# Nanobody design against a PemK/MazF family toxin

The target is a type II toxin-antitoxin system PemK/MazF family toxin from Methanomicrobiales.

Target sequence: MCGRSTHTEGWRMTEPAQGSIILVDFSYSNQSQSKVRPALVVSNSRYNRISRDVIVMKITSRKPKMMAVGLTNADLSTGSLDHSSFVQADGIYALEKDLICDTIGIVNAAKMREIQNLVSELFSPDSE

Starting nanobody, numbered sequentially: QVQLVESGGGLVQAGGSLRLSCTASGYISSLYIMAWYRQAPGKERELVAAIRNSGATKYADSVKGRFTISRDNTKNTVSLQMDSLKPEDTAVYYCNARRLGWEDHPPLDFWGQGTQVTVSS

A model of the two together, with the target as the first chain:
């Protein structure tokens, strides 16, 4: 669980925009925040303002077997990652905003459109 | 591989100010937390201040209100402005870069060689 950034408290986070790459904290030692999990905010601003949650997609460093969208630093309008990464477009989950530790980058519009198109196909109605 | 080079240490009178700077030679992504630690003789190394890529900060209680950490991601630098210095601030100050762990990529720590800060009464 992420803390708030004040004089004696931990880190603080504000509401993220669509396209934000966020970090979700996984504490697993008596050291704070040694490991994190990046995720991509895909829910739009109206949803984000109203809900306690944001809707996110997993970001992985290894290529998923399916629904993988490549993500490099050229796809970011801000921020950077250590490795070429992948958005797992079917790895969708709701995340309570209070669990967001940081925002480390923003994905550009072209890449967001690519992701949106892939998810639209995934959810397209079966025919016949 | 990340290498960190500190500068700005020295001798200063109590009540004075000093600005430490640290430059990274290597790739520093948004997954890195940059920090200053210090170690006085006979004591363990302690966190002084940390800053995330986003600009979010964290300070030791003993330095709050007197020290300000800042980060310039375009120049891969982190600075520590130290005001109202006290003799108990005397220590070797170390720049630290910590890459947060992710999946099977373990956390990494990189340290500078340190710069001496001496505050005379």
């Amino acid at each position: 669980m992420c803390g708030r950034s004040t004089h004696t408290e931990g880190w603080r986070m504000t509401e993220p925009a669509q396209g934000s790459i966020i970090l979700v904290d996984f504490s697993y030692s008596n050291q704070s925040q040694s490991k994190v999990r990046p995720a991509l905010v895909v829910s739009n601003s109206r949803y984000n303002r109203i809900s306690r949650d944001v809707i996110v997609m997993k970001i992985t460093s290894r290529k998923p077997k399916m629904m993988a969208v490549g993500l490099t630093n050229a796809d970011l309008s801000t921020g950077s990652l250590d490795h070429s990464s992948f958005v797992q477009a079917d790895g969708i989950y709701a995340l309570e905003k209070d669990l967001i530790c940081d925002t480390i980058g923003i994905v550009n519009a072209a890449k967001m459109r690519e992701i949106q198109n892939l998810v639209s196909e995934l959810f397209s109605p079966d025919s016949e | 591989q990340v290498q960190l080079v500190e500068s700005g240490g020295g001798l200063v009178q109590a009540g004075g100010s000093l600005r430490l700077s640290c430059t990274a030679s290597g790739y520093i992504s948004s997954l890195y937390i940059m920090a200053w630690y210090r170690q006085a003789p006979g004591k363990e190394r302690e966190l002084v201040a940390a800053i995330r890529n986003s600009g979010a900060t964290k300070y030791a209680d003993s330095v709050k209100g007197r020290f300000t950490i800042s980060r310039d991601n375009t120049k891969n630098t982190v600075s520590l402005q130290m005001d109202s210095l006290k003799p108990e601030d005397t220590a070797v100050y170390y720049c630290n870069a910590r890459r947060l762990g992710w999946e099977d990529h373990p956390p990494l720590d990189f340290w500078g060689q340190g710069t001496q800060v001496t505050v005379s009464s």

All structures and binding effects here are computational predictions, with no experiments behind them.

## Step 1: Leu31Phe + Leu100Ala + Glu103Asp

In the binder, Leu31 rests against target Leu23, Leu81 and Ile104, Leu100 meets target Val36, and Glu103 hydrogen-bonds to target Lys35 and Ser61. The variant ranks far worse than the start, which remains the working design. No reliable pose emerges, so contacts cannot explain the drop.

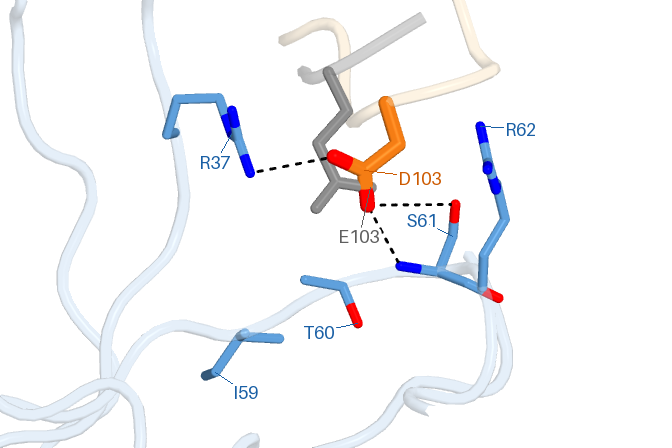
Glu103Asp near target Arg37 and Ser61, with the old side chain gray, the new one orange and the target blue. These views use one predicted model apiece and draw its polar contacts as dashes; the text counts only contacts that most of the models share.

## Step 2: Ser29Phe + Ile51Leu + Ser54Arg

Ser29 in CDR1 and Ser54 in CDR2 hydrogen-bond to target Asp82 and Asp102 respectively, while Ile51 grazes target Trp11. This combination badly underperforms in silico and has no dependable pose. Bulky replacements may not fit where small hydroxyls meet the carboxylates.

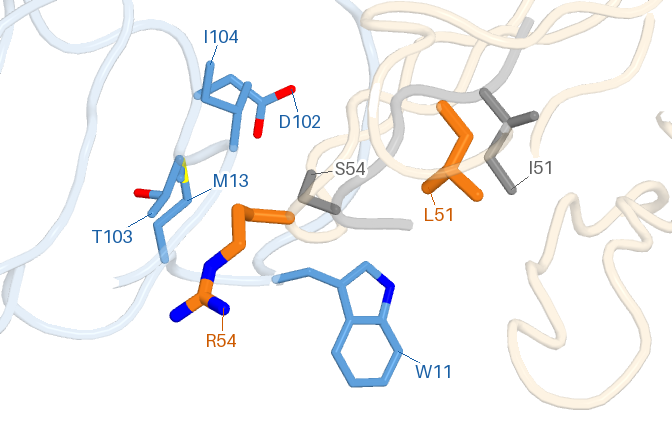
Ser54Arg and Ile51Leu with target Trp11 and Asp102.

## Step 3: Ile51Leu + Ala56Trp + Trp102Pro

Ile51 and Ala56 only brush the target, whereas CDR3's Trp102 lies against target Pro38 and Ile59 through Ser61. The result is expected to be a much weaker binder. Its placement is uncertain, but losing the broad indole surface is a plausible cause.

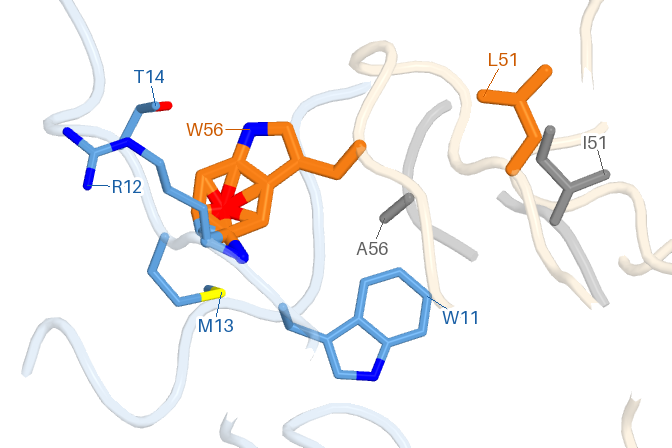
Ala56Trp and Ile51Leu beside target Trp11 and Arg12.

## Step 4: Ser30Asn + Tyr32Arg + Leu100Thr

Ser30 hydrogen-bonds to target Ser80 and Ile104, Tyr32 skims target Asp82, and Leu100 contacts target Val36. These swaps rank far worse, without a trustworthy pose. Asparagine may be too long to reproduce serine's bonds to the target backbone.

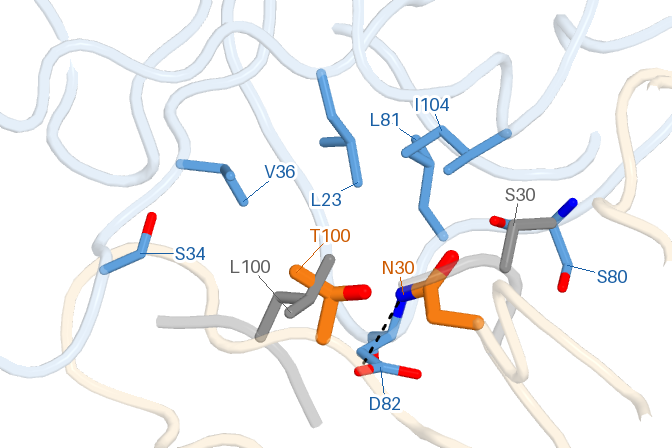
Ser30Asn and Leu100Thr with target Val36, Ser80 and Ile104.

## Step 5: Ala50Tyr + Trp102Leu + Glu103Leu

Ala50 touches target Trp11, while Trp102 and Glu103 both engage target Thr60 and Ser61. A much weaker binder is expected, and its pose is unresolved. Leucines perhaps replace neither the aromatic surface nor the polar bonds.

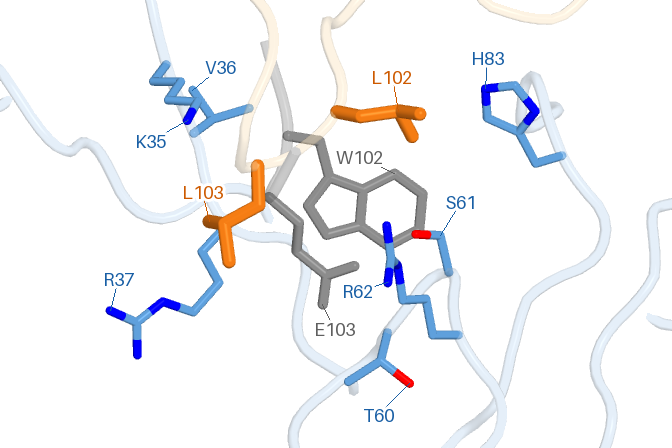
Trp102Leu and Glu103Leu, overlaid on the earlier pose, near target Thr60 and Ser61.

## Step 6: Ser29Gly + Arg99Phe + Pro107Thr

Target Asp82 takes a hydrogen bond from binder Ser29 and a salt bridge from binder Arg99; Pro107 leans on target Ser34. The design ranks far worse and cannot be placed reliably. Removing both polar partners of that aspartate may be costly.

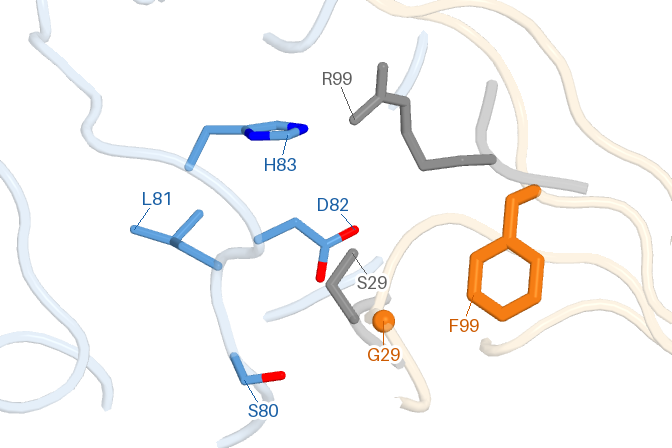
Ser29Gly and Arg99Phe around target Asp82.

## Step 7: Arg52Ala + Ala56Gly + Glu103Asp

Arg52 lies against target Trp11 and Asp102, Ala56 is peripheral, and Glu103 bonds to target Ser61. The ranking is essentially unchanged, so the swaps are not kept. Ala52 retains both neighbours, suggesting that arginine is dispensable. Asp103 adds a salt bridge to target Arg37, possibly offset by binder Tyr27 losing its hydrogen bonds.

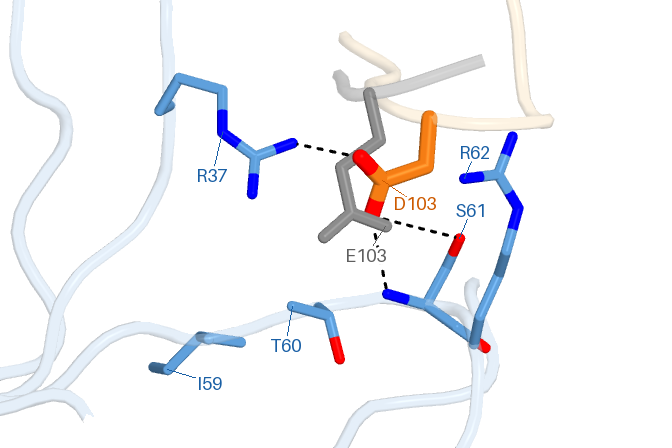
Glu103Asp with target Arg37, Thr60 and Ser61.

## Step 8: Asn53Phe + Leu100Gln + Glu103Phe

Asn53 hardly reaches target Asp102 and Ile104, Leu100 meets target Val36, and Glu103 bonds to target Ser61. The variant performs about equally in silico and is set aside.

In a shifted pose, Phe53 covers target Thr78 and Gly79, Gln100 bonds to target Asp102, and Phe103 lies on target Pro38 and Ile59 through Ser61. The new packing may compensate for hydrogen bonds lost by binder Ser54 and Gly101.

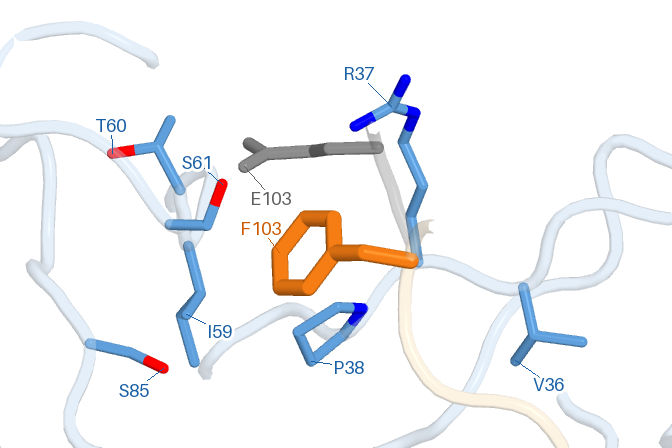
Glu103Phe with target Val36, Pro38 and Ile59.

## Step 9: Ser54Tyr + Glu103Phe + Pro107Asp

Ser54 bonds to target Asp102, Glu103 bonds to target Ser61, and Pro107 touches target Ser34. This set ranks far worse, with no credible pose. Since Phe103 is tolerated in step 8, suspicion falls on its companions or the combination.

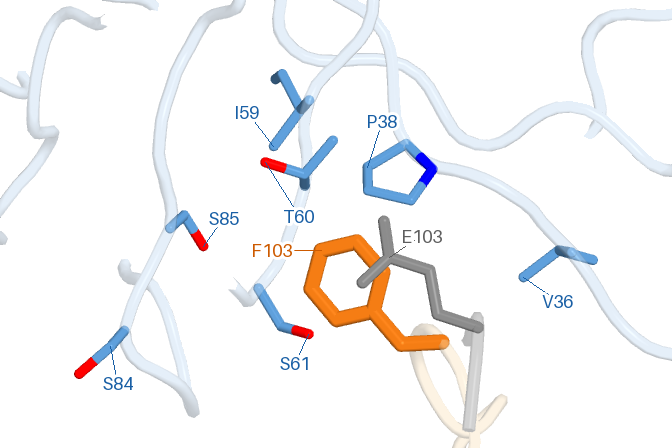
Glu103Phe near target Pro38, Thr60 and Ser61.

## Step 10: Ser29Asn + Ser30Arg + Asp104His

The serines bond to the target loop carrying Ser80 and Asp82, and Asp104 pairs with target Arg62. The variant is expected to be a far weaker binder. No pose is reliable, though crowding at position 30 and the lost negative charge could both contribute.

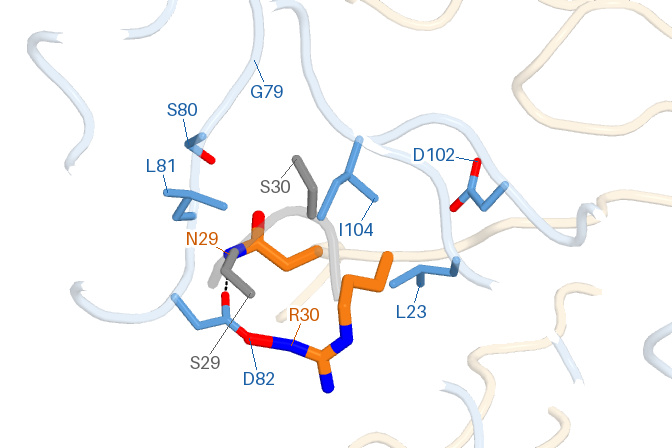
Ser30Arg and Ser29Asn beside target Ser80 and Asp82.

## Step 11: Ile33Leu + Ile51Leu + Arg52Asp

Both isoleucines graze target Trp11, and Arg52 contacts target Trp11 and Asp102. In silico the design underperforms severely, leaving its placement in doubt. Because alanine is tolerated at 52, repulsion between the new aspartate and target Asp102 is a reasonable guess.

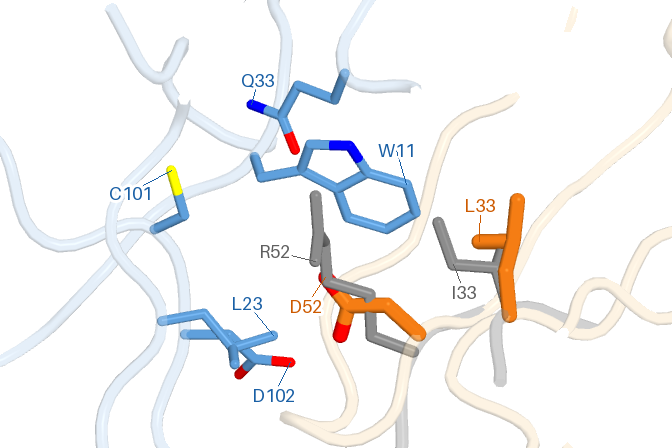
Arg52Asp and Ile33Leu, overlaid on the earlier pose, with target Trp11 and Asp102.

## Step 12: Arg52Leu + Asn53Tyr + Arg98Phe

Arg52 sits against target Trp11 and Asp102, Asn53 makes only glancing contact, and Arg98 has no steady partner. The trio ranks better and becomes the working design.

The pose shifts, costing some CDR1 hydrogen bonds. Leu52 keeps arginine's neighbours, while Tyr53 rests on target Ile104 and bonds through its backbone to target Asp102. Phe98 reaches target Gly3, Arg4 and Ser34. Added aromatic packing probably helps, although no swap is isolated.

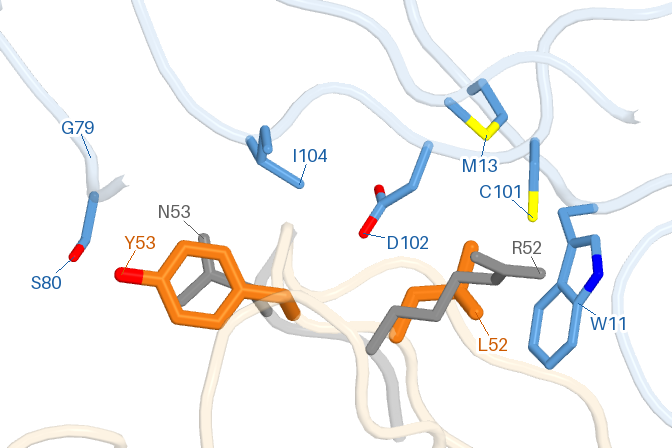
Arg52Leu and Asn53Tyr with target Trp11, Asp102 and Ile104.

## Step 13: Ile51Leu + Leu52Met + Leu100Gln

Ile51 skims target Trp11, Leu52 contacts target Trp11 and Asp102, and Leu100 now touches target Cys2 and Val36. The variant ranks far below the new working design. Without a dependable pose the cause is unclear, though every set containing Ile51Leu has fared badly.

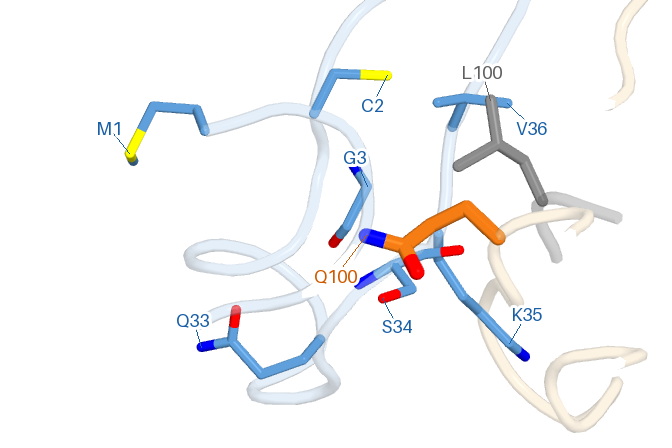
Leu100Gln, overlaid on the earlier pose, near target Cys2 and Val36.

## Step 14: Leu31Ile + Glu103Asp + Asp109Glu

Leu31 touches target Leu23 and Asp82, Glu103 bonds to target Lys35 and Ser61, and Asp109 pairs with target Arg4. These swaps underperform in silico and are dropped.

The pose moves. Both acids keep their side-chain partners, but Ile31 loses target Leu23, and backbone bonds to target Ser34 and Lys35 disappear. Isoleucine's branching near the backbone may suit this hydrophobic patch poorly.

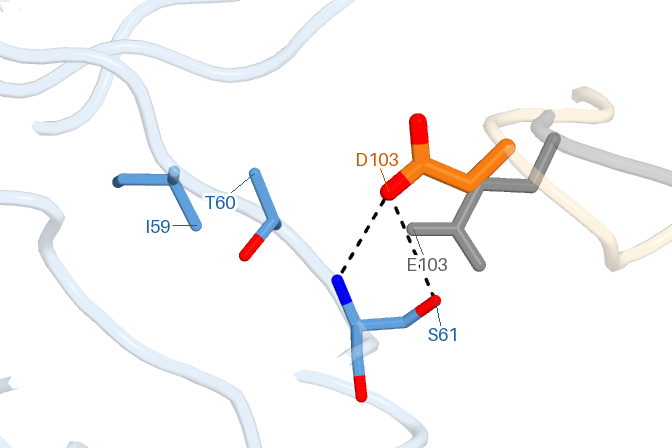
Glu103Asp beside target Ile59, Thr60 and Ser61.

## Step 15: Phe98Leu + Leu100Ala + Glu103Asp

Phe98 and Leu100 contact the target's N-terminus and its Ser34 and Val36, while Glu103 bonds to target Ser61. A much weaker binder is expected, with no convincing pose. Shrinking both hydrophobic residues together may remove too much packing.

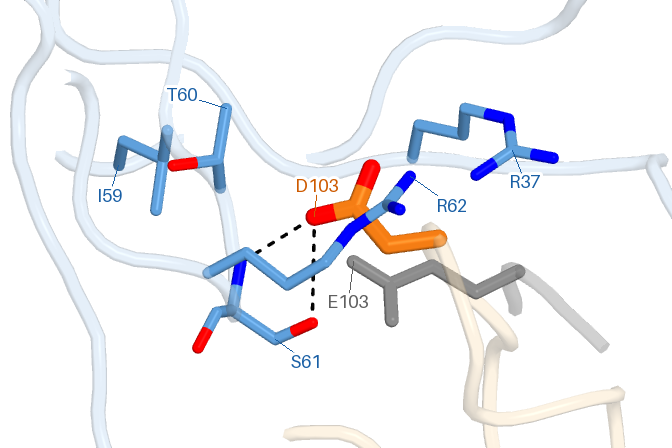
Glu103Asp with target Arg37, Ser61 and Arg62.

## Step 16: Leu31Phe + Arg99Lys + Leu100Ala

Leu31 meets target Leu23 and Asp82, Arg99 now lacks a steady contact, and Leu100 touches target Cys2 and Val36. This variant outperforms the working design in silico and replaces it.

Phe31 additionally reaches target Pro38, Leu81 and Ile104, Lys99 forms a salt bridge with target Asp82, and Ala100 fits along target Ser34 through Val36. Binder Tyr27 and Ser30 regain hydrogen bonds. A better-filled hydrophobic patch and restored charge pairing plausibly act together.

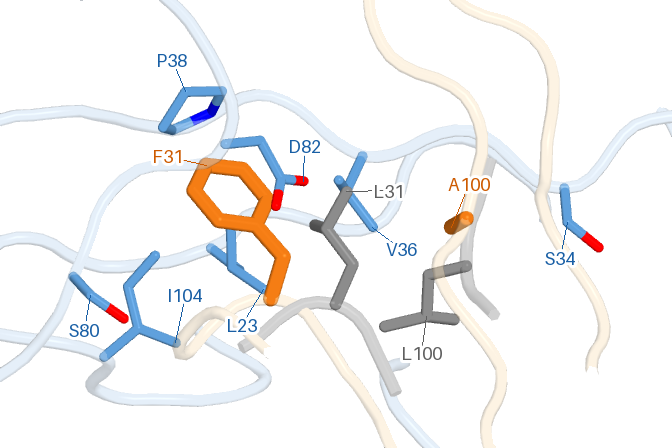
Leu31Phe and Leu100Ala with target Leu23, Val36, Pro38 and Ile104.

## Step 17: Glu103Asp + Leu108Glu + Asp109Glu

Glu103 contacts target Thr60 and Ser61, while Leu108 and Asp109 have no steady partners at this point. The result is expected to be a stronger binder and is carried forward.

Asp103 still bonds to target Ser61 and adds a salt bridge to target Arg37. Glu109 pairs with target Arg4, and Glu108 stays free. Charge complementarity is the likely benefit. The working design now contains every swap from step 1, so their effect appears to depend on the surrounding sequence.

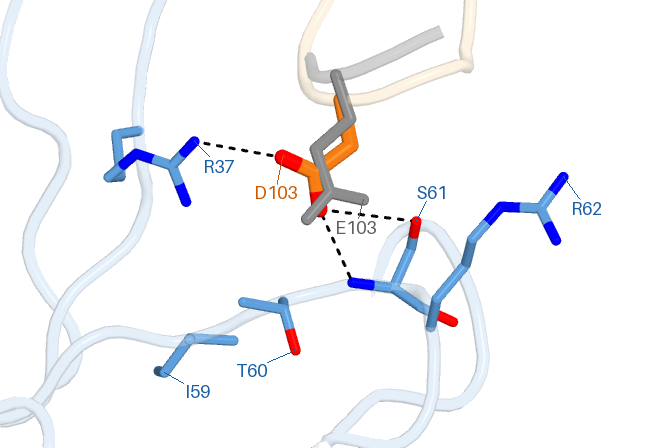
Glu103Asp near target Arg37 and Ser61.

## Step 18: Ser29His + Trp102Asn + Asp104Glu

Ser29 touches target Asp82. Trp102 bonds to that aspartate and covers target Val36, Pro38, Thr60 and Ser61, while Asp104 pairs with target Arg62. The variant ranks far worse and is discarded.

In the shifted pose, Glu104 keeps the salt bridge, but His29 and Asn102 scarcely reach the target and several CDR1 hydrogen bonds vanish. Lost tryptophan packing is probably part of the cause.

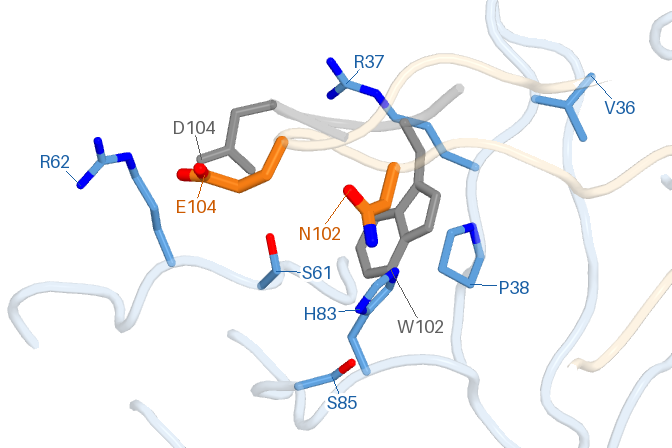
Trp102Asn and Asp104Glu with target Pro38, Ser61 and Arg62.

## The resulting design

The best design comes from step 17 and ranks far better than the start, with a confidently predicted interface. It carries Leu31Phe + Arg52Leu + Asn53Tyr + Arg98Phe + Arg99Lys + Leu100Ala + Glu103Asp + Leu108Glu + Asp109Glu.

Final sequence: QVQLVESGGGLVQAGGSLRLSCTASGYISSFYIMAWYRQAPGKERELVAAILYSGATKYADSVKGRFTISRDNTKNTVSLQMDSLKPEDTAVYYCNAFKAGWDDHPPEEFWGQGTQVTVSS

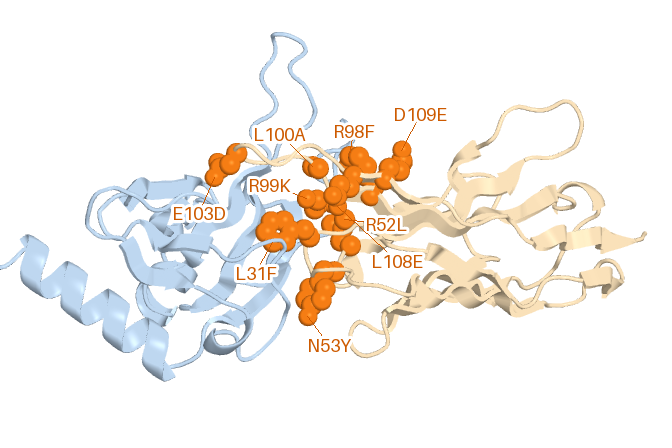
The whole final complex, with the target pale blue, the binder pale orange and side chains that differ from the start as orange spheres.

## What this target wants

The predictions favor aromatic packing: Phe31 on the patch around target Leu23, Tyr53 by target Gly79 and Ile104, Phe98 against target Arg4, and Trp102 across target Pro38 and Thr60. Ala100 and Gly101 lie close against target Val36.

They also favor matched charges, with Lys99 facing target Asp82, and binder Asp103, Asp104 and Glu109 facing target Arg37, Arg62 and Arg4 respectively. Small hydroxyl side chains suit binder positions 30 and 54, where they supply hydrogen bonds.

Replacing binder Ser29, Ser30, Ile51, Ser54, Trp102, Asp104 or Pro107, or placing an acid at 52, always accompanies a large predicted loss and is best avoided. Every swap is tested alongside others, so these preferences are inferences from combinations.